# Fitting a minibinder to a DUF433 protein

How do you cover a greasy patch that has charges around its rim? Nonpolar side chains favor burial, while charged ones give up their water reluctantly unless a partner replaces it. That was the problem posed by our target, a bacterial DUF433 domain-containing protein, where leucines and a phenylalanine lay among aspartates and a glutamate.

The target had this sequence: MPARLLYNGSNEDPMPHWQPAAYKEYQWIVADPQLLGGKLAIRGTRLAVSLILECLAGGMTLDDIDQSFDCDFPRQALPEVLKVASEFTDSFHVAA

The starting minibinder, 87 residues long, read: SLNAIIYAQVRHFLRIRDESPGLSDTMRILLAGMANRFRKVAESGATAAQKREQLRPALNLMDRRIAREGSPADLEEHQAIARAILQ

This is the structural model for those sequences.
Amino acid sequence: MPARLLYNGSNEDPMPHWQPAAYKEYQWIVADPQLLGGKLAIRGTRLAVSLILECLAGGMTLDDIDQSFDCDFPRQALPEVLKVASEFTDSFHVAA
Amino acid sequence: SLNAIIYAQVRHFLRIRDESPGLSDTMRILLAGMANRFRKVAESGATAAQKREQLRPALNLMDRRIAREGSPADLEEHQAIARAILQ
Repeated sequence: MPARLLYNGSNEDPMPHWQPAAYKEYQWIVADPQLLGGKLAIRGTRLAVSLILECLAGGMTLDDIDQSFDCDFPRQALPEVLKVASEFTDSFHVAA
Repeated sequence: SLNAIIYAQVRHFLRIRDESPGLSDTMRILLAGMANRFRKVAESGATAAQKREQLRPALNLMDRRIAREGSPADLEEHQAIARAILQ
């Protein structure tokens, strides 16, 4: 049976054993079509970068994120989360 | 009791996750995570005032997210329970 069993496929599924594709030269940001439909995600987790940013913007702490998602969010990933967000927003502009 | 109202919000988040068609994987992960957060706060030894302040960021986040990806009925119920929690 595939690891995606209907009633017990959540956090008990093993993390992928293959290594998701790194996004550019980031150590902690991955982008792989087989992980969250290709959304930018935190290496070693199933958490999208956008979800982390939204939680922080809402006033949640990293400890709140750990408790919410039963994870040990890698704190060294946070500078890269912010850097990749800066990269994306810097490339946006309103055309004249 | 405050805990009972918090558990009502837990049930509401899980109902949206399980019953709403077309939700993104990220939204389903978020709903499950917030249900887990609310359950842990309810089960903690924190005072009622502490629980309200601990949940306020997550209530605000879920208001915006359900407004974006949920139905009007989902949002109305979230807001009703949120008001009851924050009294």

Every structure and every shift in binding here was computed, and none was measured.

The binder's second helix laid Thr26, Ile29, Leu30 and Met34 across the target's Leu51, Met60 and Phe69, while Asn36, Arg37 and Lys40 made polar contacts. From the third helix, Arg65 and Arg68 paired with target Glu54. A script chose the changes, and each step was compared with the current lead, the best design up to that point. I will label target residues as such; all others belong to the binder.

## Arg37Pro

The first step put Arg37Pro into the second helix, and it scored far below the starting design. Arginine had formed a salt bridge with target Asp64 and a hydrogen bond with target Gln67. With proline, the binder could not be placed reliably, probably because this residue lacks the backbone hydrogen that a helix needs.

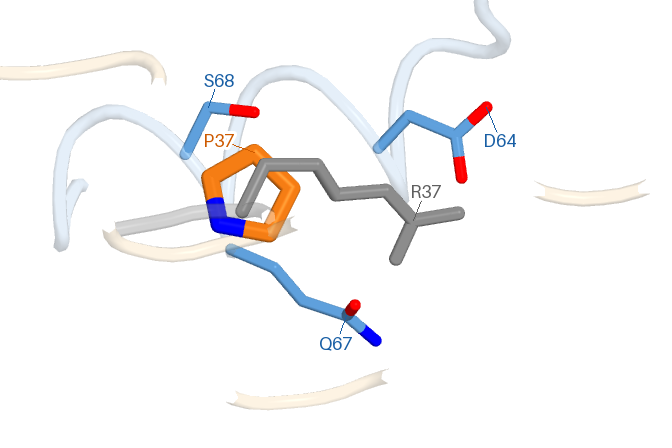
Arg37Pro is laid onto the earlier pose, with the old side chain gray, the new one orange, and target Asp64, Gln67 and Ser68 blue. Only one of the repeated predictions is pictured each time, with dashes for its possible hydrogen bonds; the text goes by what most predictions agree on, which may be fewer bonds.

## Asn36Leu

Next door, Asn36Leu came out behind in the prediction. Asparagine had hydrogen-bonded to target Asp70 and to the backbone of target Gln67 and Ser68. Leucine, similar in size but without a polar group, only grazed that stretch, and Lys40 lost its polar contacts too.

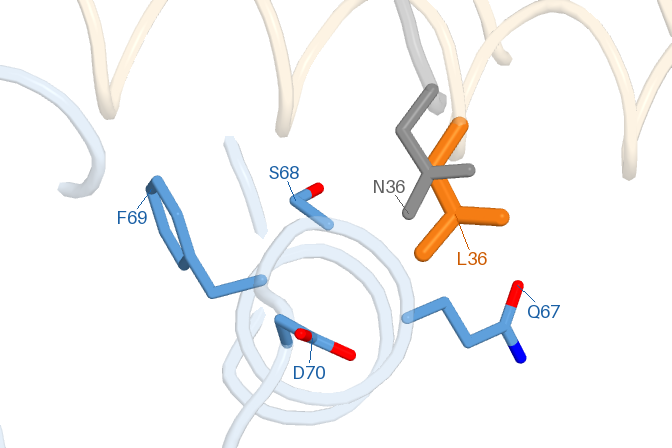
Asn36Leu is shown beside target Gln67, Ser68, Phe69 and Asp70.

## Gly33Asn and Met34His

With Gly33Asn and Met34His together in the second helix, the modelled interface deteriorated sharply. Both new residues hydrogen-bonded to target Ser68, but methionine's packing against target Met60 and Phe69 was gone. The binder shifted, and Leu30 left target Leu51. This step could not divide the blame between the two changes.

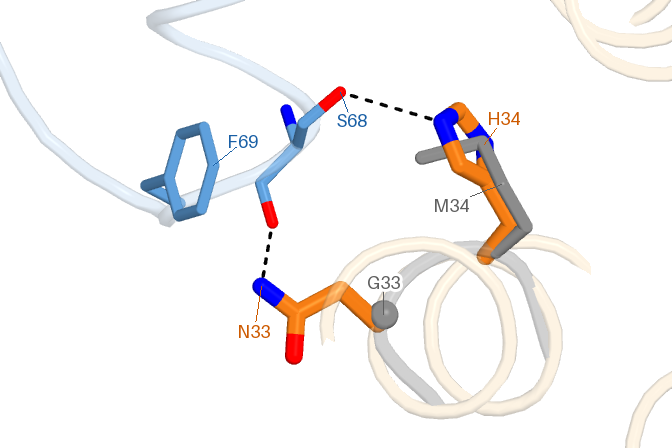
Gly33Asn and Met34His appear near target Ser68 and Phe69, with the old binder laid onto the new pose.

## Met34Gln

For Met34Gln, the predicted effect was negative. Like histidine, glutamine exchanged contact with target Met60 and Phe69 for a hydrogen bond to target Ser68. That bond was apparently poor compensation for uncovering a nonpolar surface.

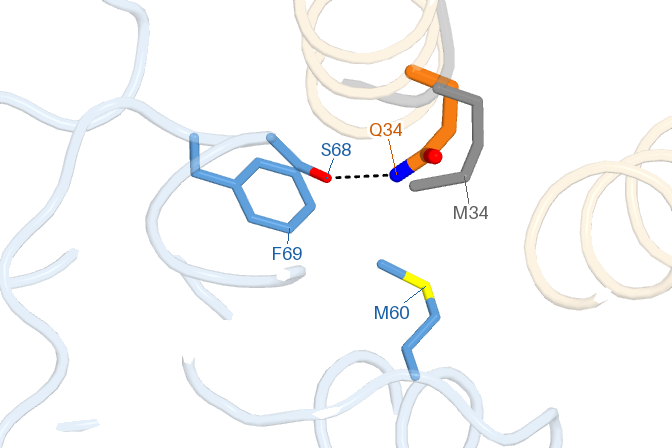
Met34Gln is shown with target Met60, Ser68 and Phe69.

## Leu30Lys

One turn earlier, Leu30Lys was far inferior by the score. Leucine had rested against target Leu51, and with lysine no dependable binding arrangement emerged. The likely cost was a charge pushed into the greasy patch.

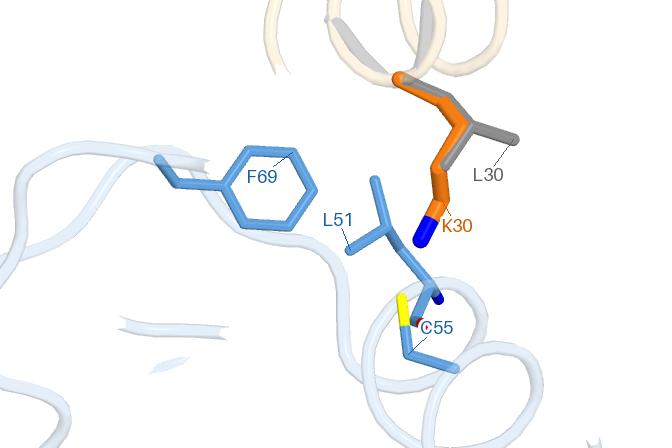
Leu30Lys is overlaid on the earlier pose near target Leu51, Cys55 and Phe69.

## Arg37Asn

Arg37Asn came out ahead in the prediction and became the current lead. Asparagine gave up the salt bridge to target Asp64 but kept the hydrogen bond to target Gln67 and the contact with target Ser68. Lys40 also settled against target Gln67. Perhaps a compact amide fitted this rim more easily than a long, flexible arginine.

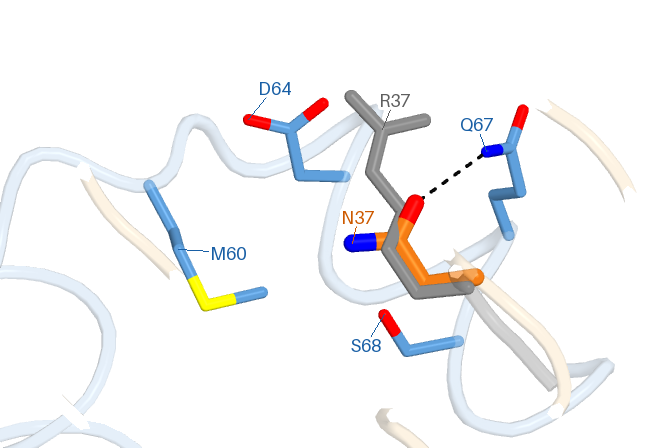
Arg37Asn is shown among target Met60, Asp64, Gln67 and Ser68.

## Arg64Leu

In the third helix, Arg64Leu scored below the current lead. Arginine had only brushed target Gly58, and leucine made no lasting contact, so the contacts explained little. Losing a positive charge near an acidic surface may have mattered.

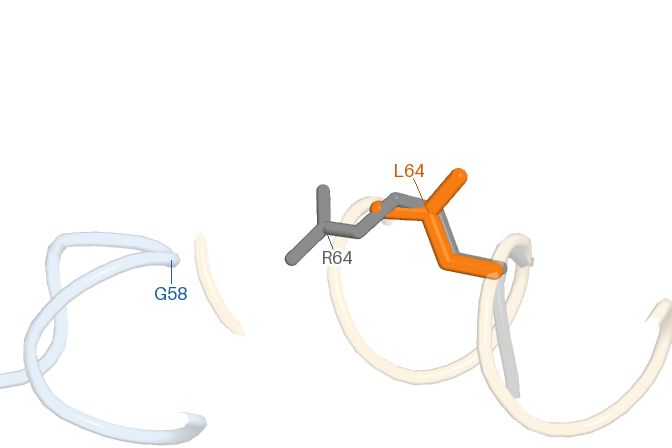
Arg64Leu appears beside target Gly58.

## Asn36Trp and Lys40Asn

The pair Asn36Trp and Lys40Asn had a strongly negative predicted effect. Both original residues had bonded to target Asp70 and the backbone of target Gln67, and without them the binder's position became uncertain. Tryptophan's bulk, the lost charge, or both could have been responsible.

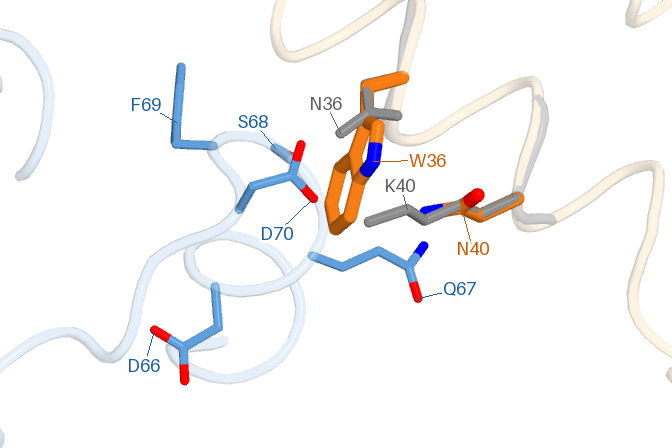
Asn36Trp and Lys40Asn are laid onto the earlier pose along target Asp66 through Asp70.

## Thr26Asp

Thr26Asp, early in the second helix, scored about level with the current lead and was not kept. Contact with target Leu51 gave way to a salt bridge with target Lys39, seemingly an even trade.

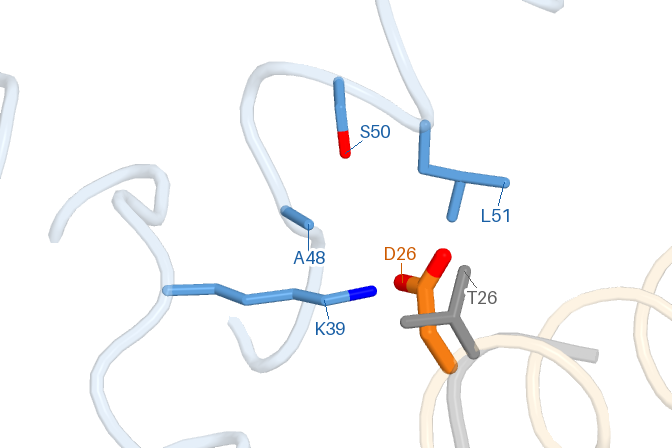
Thr26Asp is shown with target Lys39, Ala48, Ser50 and Leu51.

## Ile29Thr

With Ile29Thr, one turn along, the modelled interface improved, and the change joined Arg37Asn in the current lead. Threonine, branched like isoleucine but smaller and more polar, still lay against target Phe69, while Thr26 lost its packing with target Leu51. These contacts did not explain the gain.

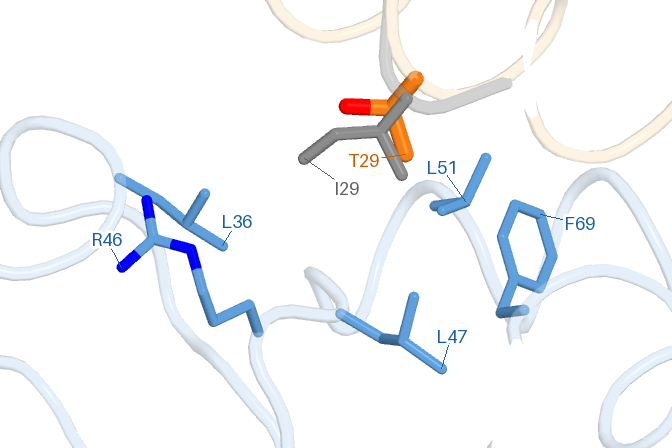
Ile29Thr appears among target Leu36, Arg46, Leu47, Leu51 and Phe69.

## Asp25Pro and Gly33Tyr

Asp25Pro combined with Gly33Tyr came out far behind in the prediction. Asp25 had made no persistent contact, and Gly33 had only skimmed target Ser68 and Phe69. The variant had no convincing placement, and either a stiffened backbone or a large new ring might have been the cause.

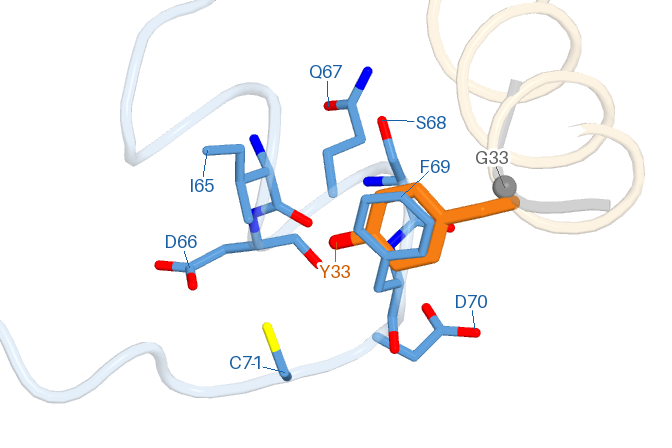
Gly33Tyr is overlaid on the earlier pose beside target Ile65 through Cys71.

## Asp25Pro

Asp25Pro alone left the score essentially unchanged and was not carried forward. Neither residue held on to the target. Proline is often tolerated near the start of a helix, and this result turned suspicion toward the tyrosine.

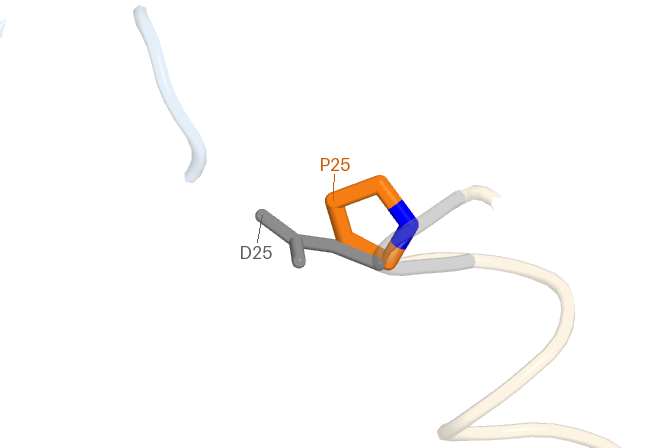
Asp25Pro is shown with no target residue close enough to draw.

## Gly33Tyr

Gly33Tyr alone scored far below the current lead. The ring reached target Leu47 and Phe69, but the binder shifted. Although Leu30 gained target Phe69, Thr29 lost it, Met34 left target Met60, and Thr26 lost a hydrogen bond to target Lys39. Making room for the ring seemingly cost more than it returned.

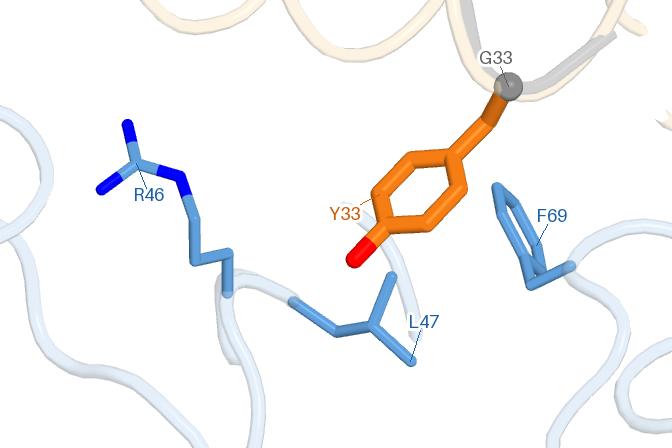
Gly33Tyr appears near target Arg46, Leu47 and Phe69, with the old binder laid onto the new pose.

## Gly33Tyr and Gly45Asp

Gly33Tyr together with the loop change Gly45Asp was superior by the score, and both entered the current lead. The binder again shifted and shed the same three contacts. This time, besides meeting target Leu47 and Phe69, the tyrosine leaned against target Asp72 and hydrogen-bonded to it, while Asp25 reached target Leu36.

A partner for the tyrosine's hydroxyl may have helped. Yet Asp45, the only difference from the previous step, had no stable contact with the target, so how it reversed the outcome remained unexplained.

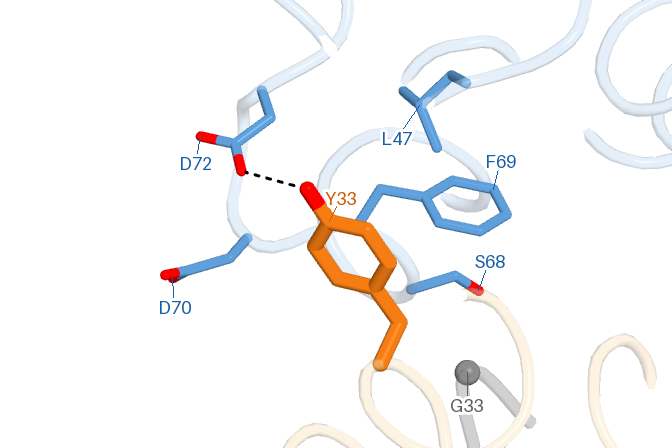
Gly33Tyr is shown with target Leu47, Ser68, Phe69, Asp70 and Asp72.

## Asn36Lys

With Asn36Lys, the modelled interface deteriorated greatly. In the shifted pose, asparagine had made only glancing contact with target Asp70, and lysine formed a salt bridge there. However, Tyr33 lost target Asp72 and Asp25 lost target Leu36, which suggested that the new pairing came at the expense of more useful ones.

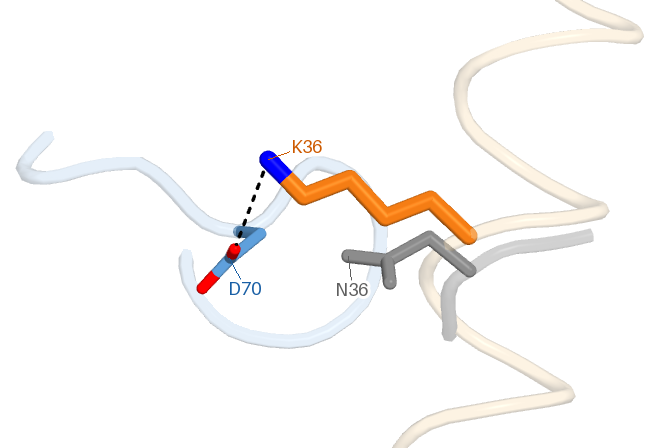
Asn36Lys appears beside target Asp70.

## Arg65Ala

Arg65Ala, in the third helix, was far inferior by the score. Alanine could not replace the salt bridge to target Glu54, and the prediction no longer settled on a trustworthy complex. That charge pair probably helped anchor the helix.

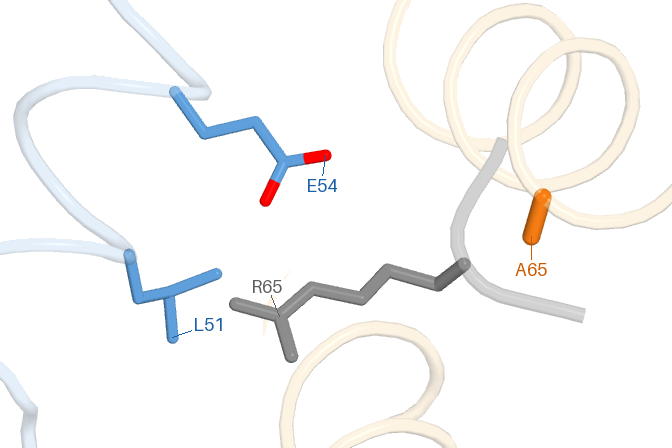
Arg65Ala is laid onto the earlier pose near target Leu51 and Glu54.

## Ile29Thr, Gly33Tyr, Arg37Asn and Gly45Asp

The best design overall carried these four changes and scored far above the start, with a confidently predicted interface.

Its sequence was: SLNAIIYAQVRHFLRIRDESPGLSDTMRTLLAYMANNFRKVAESDATAAQKREQLRPALNLMDRRIAREGSPADLEEHQAIARAILQ

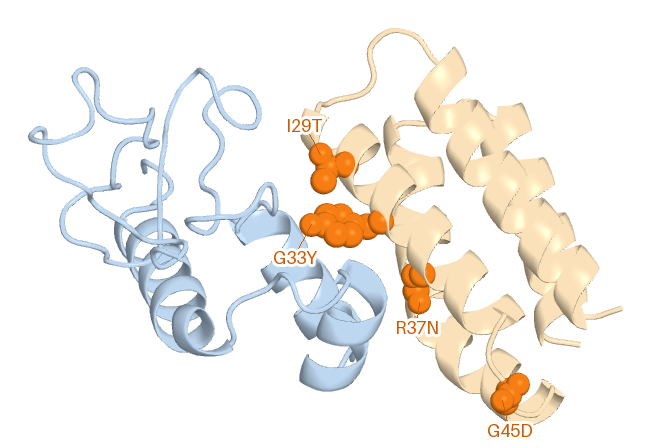
The final complex shows the target in pale blue and the binder in pale orange, with side chains that differ from the start as orange spheres.

So what did this target want? At the center, the predictions favored nonpolar cover: Leu30 against target Leu51 and Phe69, and methionine over glutamine at position 34. Tyr33 spanned the greasy patch and target Asp72, but was favored only alongside Asp45.

Around the rim, they favored compact polar residues at positions 29, 36 and 37, with positive charges facing the acids. Lys40 met target Asp70, and Arg64, Arg65 and Arg68 converged on target Glu54, although Lys40 was never changed alone and Arg68 was never changed at all.

They disfavored proline in the middle of the second helix, a charge at position 30, replacing Asn36, and removing arginine at position 64 or 65. A new hydrogen bond or salt bridge was no guarantee of better predicted binding, and each had to be weighed against the contacts it displaced.